Target, the Excalibur calcium-binding domain-containing protein from Streptococcus: MPTKQEIISKKSTPIVITYYDFSSFAELPSSISTKTAADTKKLFTDGGFSQVSEVATETNEIAKNGQIIAVEIDGKSFNEMNDKVIKKDSKVIIKYWNAEKAIAEKARKEEEERLAAEAQKVAEAQNQVQQFAATPSQNTYYPNCKAVRQAGAAPIYRGEPGYGSHLDRDGDGVGCE

Starting design, a 63-residue minibinder: NVKMILLYARVIFKGKKKPLTMPISIPDEPMTAEEIIMKVFSDLRKMGNKDPLVKITVFPKEN

Here is the predicted structure of the unmutated complex.
């Protein structure tokens, strides 16, 4: 029986080959349309192909990330292959779009915007605290209208620091008239 | 401009009693046995045959 590496000349007649070891062959996938580069690599490796590599081409189009540009088998386009069975050690190159830099930059910009919005909330809250600190303390208490007048706070209105019902006997919202 | 040679392949499938005999056209160039068998195997798959193979015999004339 001829060996796998024996070269056979068709000029030497008769030619008879008997073959029973098919372990070095793999079937090409039937279709790779719409698959990502990662899914396509898995198809080939699951099919028994031992030399599968990916080649990235950079893009800013995030929607293209992972999409296949071309698949080549020993330098020939997958779409032009006539053979359905080839050797497992055929060189498979999966060319694809890589937008990982653009994805990372978008994530970085979104985080920067989130941090800026949070910092503005903190600044606005601090500004409100300083405005309240420039007004009389909420611990202000006036025991009677004399005390209100002596502090220069008369008349005193409901909702103002130091207002209480003891200063507004008629309950109209204006104390120490 | 490649001259083609007609050979025949007898294929035995796992679990099948009847072999398949089919023509195979290959270039008139030096080739390994493995290359010729790969062509037969590929042609079988192109025809839609998916049966596991046991044995392929390639010969110059159908008997």
């Amino acid at each position: 029986m001829p060996t796998k590496q024996e070269i056979i000349s068709k000029k030497s007649t008769p030619i008879v080959i008997t073959y029973y070891d098919f372990s070095s062959f793999a079937e090409l996938p039937s279709s790779i349309s719409t698959k990502t580069a990662a899914d396509t690599k898995k198809l080939f490796t699951d099919g028994g192909f031992s030399q599968v590599s990916e080649v990235a081409t950079e893009t800013n189009e995030i929607a293209k990330n992972g999409q296949i540009i071309a698949v080549e088998i020993d330098g020939k386009s997958f779409n032009e292959m006539n053979d359905k069975v080839i050797k497992k050690d055929s060189k498979v190159i999966i060319k694809y779009w890589n937008a990982e830099k653009a994805i990372a930059e978008k994530a970085r910009k979104e985080e920067e915007e989130r941090l800026a919005a949070e910092a503005q909330k903190v600044a606005e809250a601090q500004n409100q605290v300083q405005q309240f600190a420039a007004t009389p303390s909420q611990n202000t208490y006036y025991p009677n209208c004399k005390a209100v007048r002596q502090a220069g706070a008369a008349p005193i209105y409901r909702g103002e620091p130091g207002y209480g019902s003891h200063l507004d006997r008629d309950g109209d919202g204006v104390g120490c008239e | 401009n490649v001259k083609m040679i007609l050979l025949y392949a007898r294929v035995i499938f796992k679990g099948k009693k009847k072999p398949l005999t089919m023509p195979i056209s290959i270039p008139d160039e030096p080739m390994t046995a493995e290359e010729i068998i790969m062509k037969v195997f590929s042609d079988l798959r192109k025809m839609g045959n998916k049966d596991p193979l046991v044995k392929i015999t390639v010969f110059p004339k159908e008997n």

The site combines a strand edge with a hydrophobic patch. Binder strand 3 pairs with the backbone of target Ile17 and Tyr19, while binder helix 1 covers target Phe22, Phe25 and Val85. Charged target residues, including Glu27, Asp83 and Lys87, border the patch.

None of these binders has been made or tested; all structures and binding effects are predictions. Each mutant is built from and compared with the parent, the best design up to that point.

## Phe41Ala

The Phe41Ala mutant, modelled in complex with the target, is seemingly a weaker binder. In the parent, Phe41 reaches from helix 1 to target Phe22, Phe25 and Val85. The mutant has no reliable bound model, but alanine's lone methyl group probably leaves this patch underfilled. The parent stays.

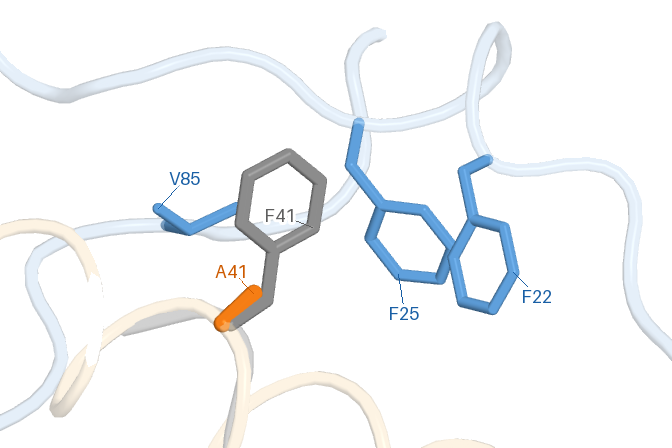
Phe41Ala, with the old side chain in gray, the new one in orange, and target Phe22, Phe25 and Val85 in blue. Each close-up shows one of several predicted models, with close polar atoms joined by dashes; the discussion ignores those that don't recur across predictions.

## Glu34Ile + Lys55Tyr

Given Glu34Ile + Lys55Tyr, the binder is expected to bind far worse. Binder Glu34, in helix 1, forms a salt bridge with target Lys87 and a hydrogen bond with target Ser24, and isoleucine can make neither. Binder Lys55, in strand 3, rests against target Thr18. The mutant's placement is uncertain and either substitution could be responsible, so both are dropped.

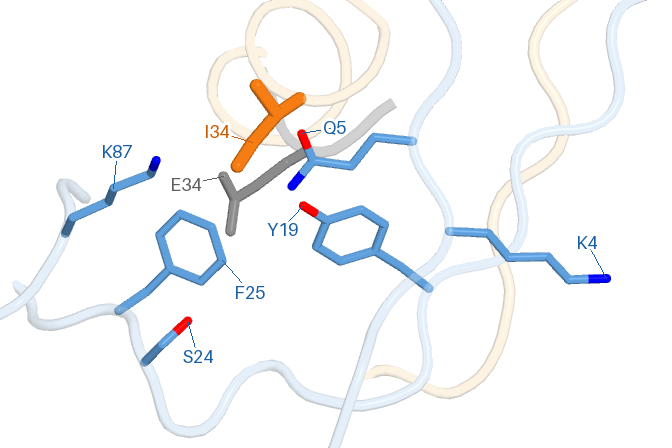
Glu34Ile among target Lys4, Tyr19, Ser24, Phe25 and Lys87.

## Glu34Asp + Leu53Arg

Glu34Asp + Leu53Arg sharply weakens predicted affinity. Aspartate keeps the negative charge but may be too short to reach target Ser24 and Lys87. Arginine puts a charge where the binder's loop residue Leu53 lies against target Phe22. Both explanations are tentative, since the substitutions come together and yield no trustworthy complex. Neither is kept.

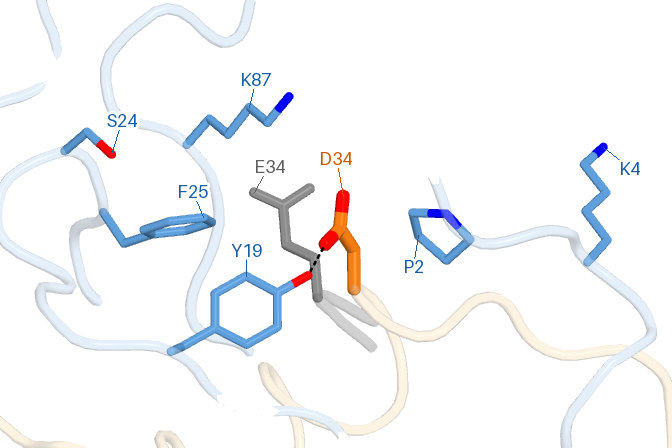
Glu34Asp among target Lys4, Tyr19, Ser24, Phe25 and Lys87.

## Met38Trp

The modelled Met38Trp mutant appears to be a much weaker binder. The parent's flexible Met38, in helix 1, fits against target Phe25 and Ile86. A rigid indole ring may be too bulky for that space, though there is no dependable model to confirm a clash. The parent stands.

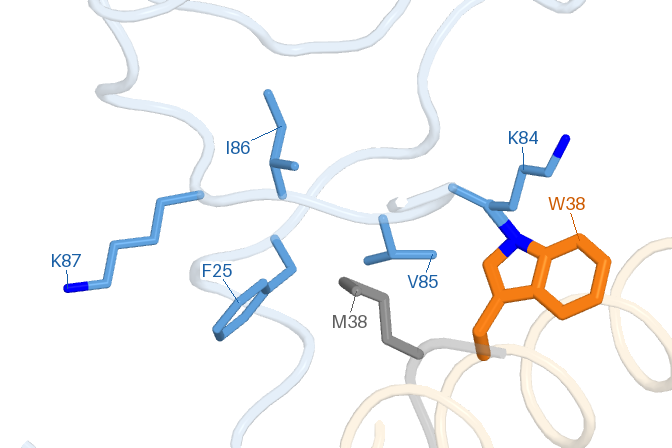
Met38Trp beside target Phe25, Lys84, Val85, Ile86 and Lys87.

## Met31Arg

With Met31Arg, the binder is expected to bind about as well as before. This loop position hydrogen-bonds through its backbone, to target Ile8 in the parent and target Ile7 in the mutant, which may explain why a different side chain is tolerated. The substitution is not carried forward.

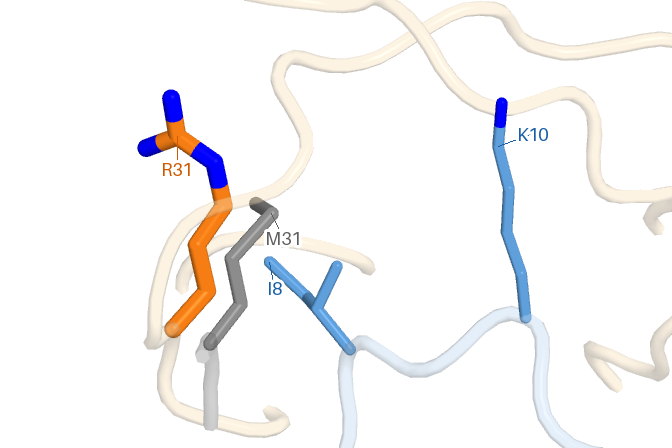
Met31Arg near target Ile8 and Lys10.

## Met31Phe + Ser42Glu

Met31Phe + Ser42Glu greatly lowers predicted affinity. Binder Ser42, in helix 1, sits close against target Asp83 and hydrogen-bonds to the backbone of target Lys84 and Val85. Glutamate could crowd that loop and repel the aspartate. However, no convincing complex emerges, and the phenylalanine at binder position 31 may also contribute. Both are discarded.

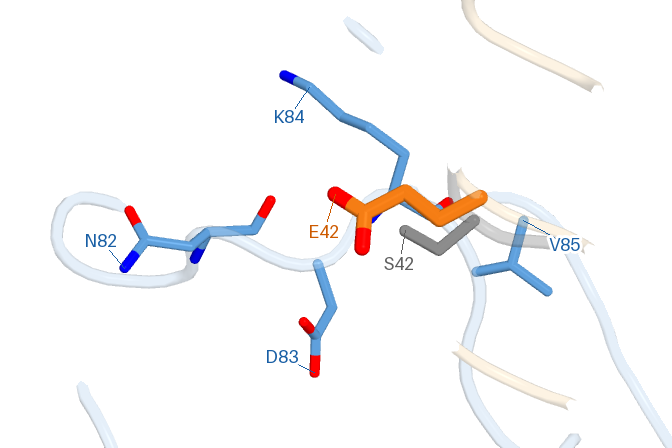
Ser42Glu beside target Asn82, Asp83, Lys84 and Val85.

## Leu53Pro

In the modelled complex, Leu53Pro seems to make little difference to binding. Proline is also nonpolar and takes over leucine's contact with target Phe22, which probably suffices at this loop position. The parent is retained.

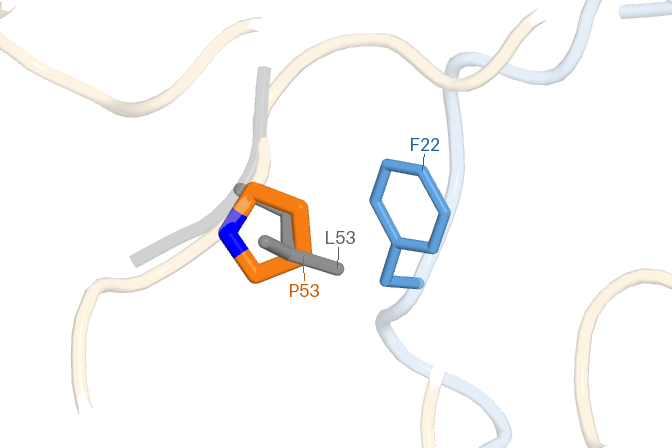
Leu53Pro next to target Phe22.

## Phe41Leu

If the binder is given Phe41Leu, it is predicted to bind better. Leucine still touches target Phe22, Phe25 and Val85. Around it, binder Ile37 trades target Ile17 for Phe25, and binder Met38 gains target Lys87, while some packing by binder Thr32 and Ser42 is lost. Leucine plausibly fills the patch as alanine cannot, yet lets the helix settle more comfortably than phenylalanine does. This mutant becomes the parent.

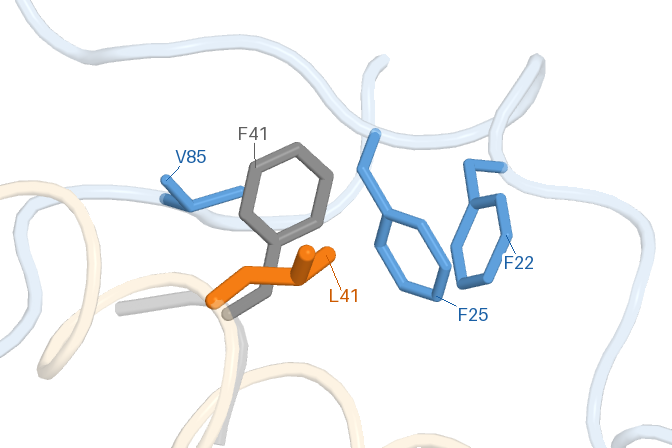
Phe41Leu with target Phe22, Phe25 and Val85.

## Phe59Tyr

Phe59Tyr leaves predicted affinity essentially as is. Either ring at this strand 3 position only grazes target Ile15, so the added hydroxyl seems to have little to engage. The parent keeps phenylalanine.

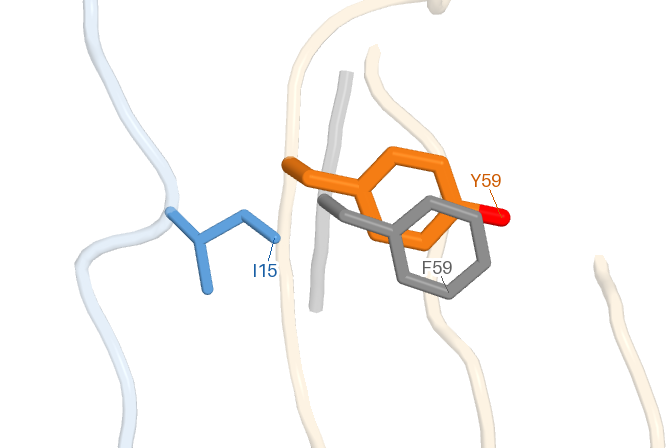
Phe59Tyr near target Ile15.

## Val54Glu + Val58Leu

The Val54Glu + Val58Leu mutant is modelled as a weaker binder. Both positions lie in strand 3, where residue 54 remains at the fringe of the site. Binder Val58 pairs with the backbone of target Ile17 and nestles against that residue, whereas Leu58 does both with target Ile15. Binder Ala33 also loses target Ile17, and binder Leu41 loses target Phe22. The strand pairing may have slipped, though neither substitution is tried alone. Both are dropped.

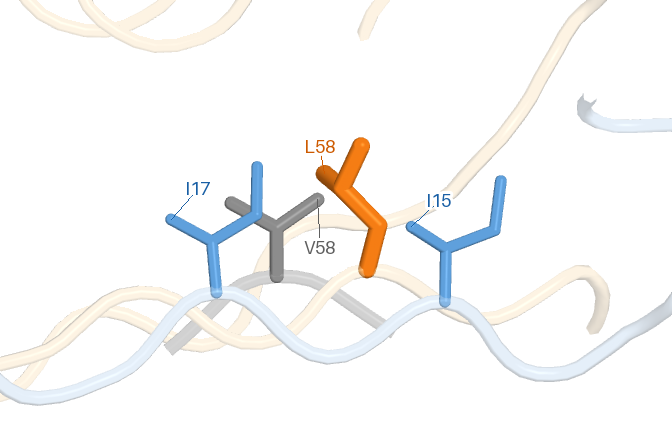
Val58Leu with target Ile15 and Ile17.

## Phe59Leu

Given Phe59Leu, the binder is expected to bind much as before. Leucine lies against target Val16, where phenylalanine merely brushes target Ile15, but binder Glu34 loses touch with target Phe25. The changes may offset each other, and the parent stays.

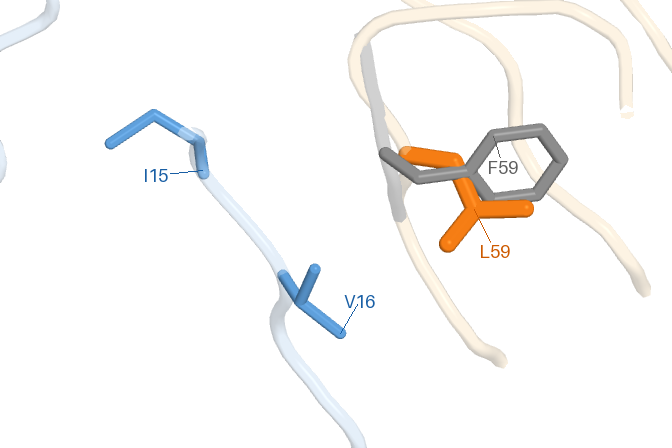
Phe59Leu beside target Ile15 and Val16.

## Lys50Arg + Val54Lys

Lys50Arg + Val54Lys improves predicted affinity. Arg50, in a binder loop, preserves lysine's salt bridge to target Glu27, while Lys54, like valine, only skims target Tyr19, Tyr20 and Phe22. Farther off, binder Pro60 gains contact with target Pro14. Arginine's guanidinium group may pair better with the carboxylate, but the contacts do not clearly explain the gain. Both substitutions enter the parent.

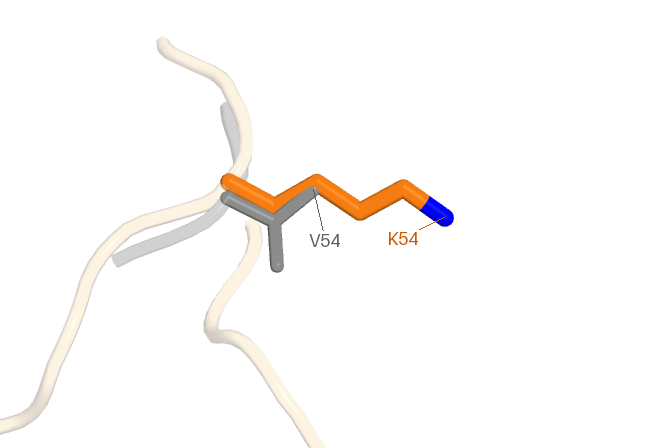
Val54Lys, with no target residue close enough to be drawn.

## Glu29Tyr

The modelled Glu29Tyr mutant seems no different as a binder. The backbone hydrogen bond between this loop position and target Lys10 disappears, and tyrosine finds no lasting partner, suggesting that the bond contributes little. Glutamate is retained.

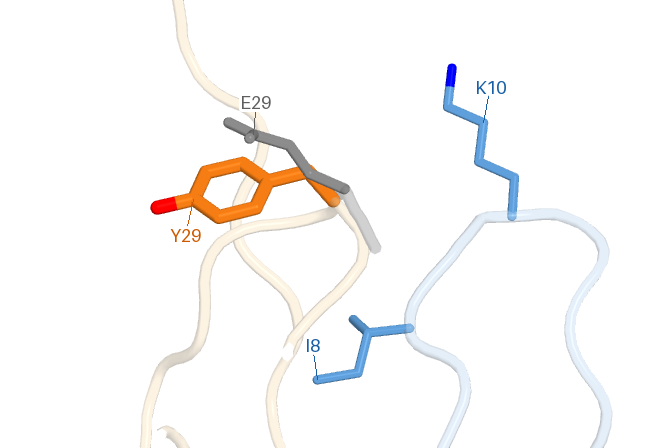
Glu29Tyr near target Ile8 and Lys10.

## Leu53Pro + Pro60Arg

With Leu53Pro + Pro60Arg, binding is predicted to stay about level. Binder Pro53 again meets target Phe22, although binder Leu41 loses that contact. In the loop after strand 3, Arg60 exchanges proline's packing against target Pro14 and Ile15 for a hydrogen bond to the backbone of target Lys10. Gains and losses apparently balance, and the parent stands.

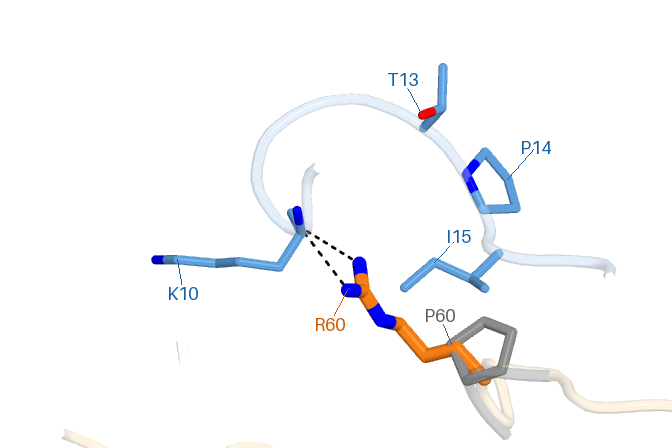
Pro60Arg with target Lys10, Thr13, Pro14 and Ile15.

## Thr21Ile + Phe59Tyr

Thr21Ile + Phe59Tyr leaves computed affinity about the same. Binder position 21, in strand 2, has no persistent target contact with either side chain, and binder Tyr59 only brushes target Ile15 and Val16. Both seem too peripheral to matter much, and neither is kept.

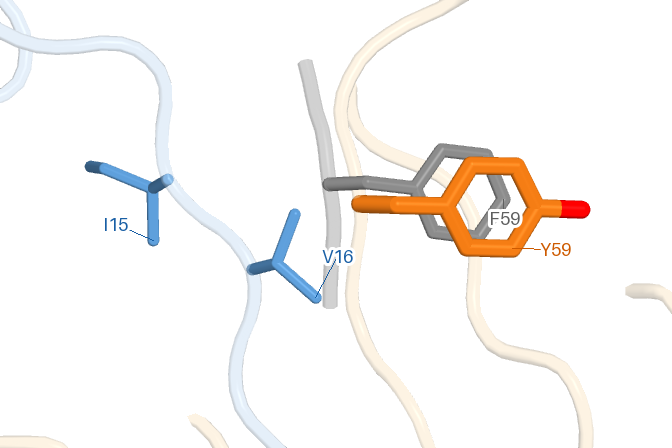
Phe59Tyr beside target Ile15 and Val16.

## Met38Ile + Asp43Glu + Pro60Arg

The Met38Ile + Asp43Glu + Pro60Arg mutant, modelled with the target, is seemingly a stronger binder. Binder Ile38 keeps target Phe25 but exchanges target Ile86 and Lys87 for Asp83, which also gains a salt bridge from binder Lys39. Position 43, also in helix 1, makes no steady contact before or after, and binder Arg60 keeps target Pro14 while losing Ile15. The compact isoleucine and the new charge pair may help, but no single substitution can be credited. All three are kept.

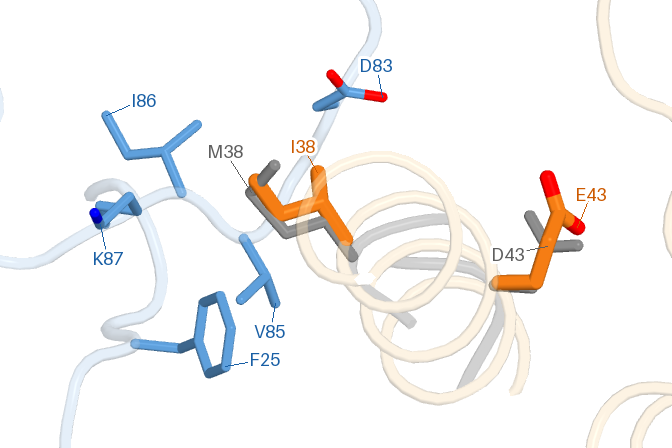
Met38Ile and Asp43Glu with target Phe25, Asp83, Val85, Ile86 and Lys87.

## The resulting design

The best design carries Met38Ile + Phe41Leu + Asp43Glu + Lys50Arg + Val54Lys + Pro60Arg. It is predicted to bind far better than the starting design, and its interface is modelled with confidence.

Final sequence: NVKMILLYARVIFKGKKKPLTMPISIPDEPMTAEEIIIKVLSELRKMGNRDPLKKITVFRKEN

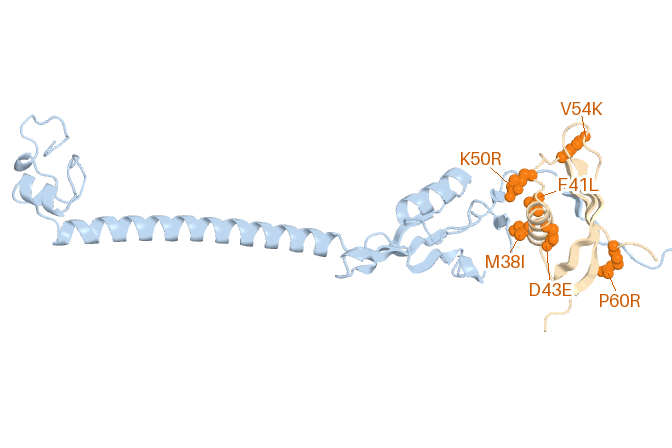
The final complex, with the target in pale blue, the binder in pale orange, and side chains that differ from the start as orange spheres.

## What this target wants

The predictions favor a helix with an aliphatic face, formed by binder Ile37, Ile38 and Leu41, over target Phe22, Phe25 and Val85. Size appears to matter: leucine is preferred to both phenylalanine and alanine at 41, and position 38 accepts methionine or isoleucine but not tryptophan. Alongside, binder Ile56 and Val58 pair with the backbone of target Tyr19 and Ile17, and binder Ala33 and Ile36 add nonpolar cover for that isoleucine.

Around this core, the models favor complementary charges: binder Glu34 opposite target Lys87, binder Lys39 opposite target Asp83, and binder Arg45 and Arg50 opposite target Glu27. A small hydrogen-bonding serine at binder position 42 suits the target backbone at Lys84 and Val85.

On the evidence of double mutants only, the predictions argue against replacing binder Glu34, putting glutamate at 42 or enlarging Val58. The substitutions tried at binder positions 21, 29 and 59 bring little predicted gain or loss.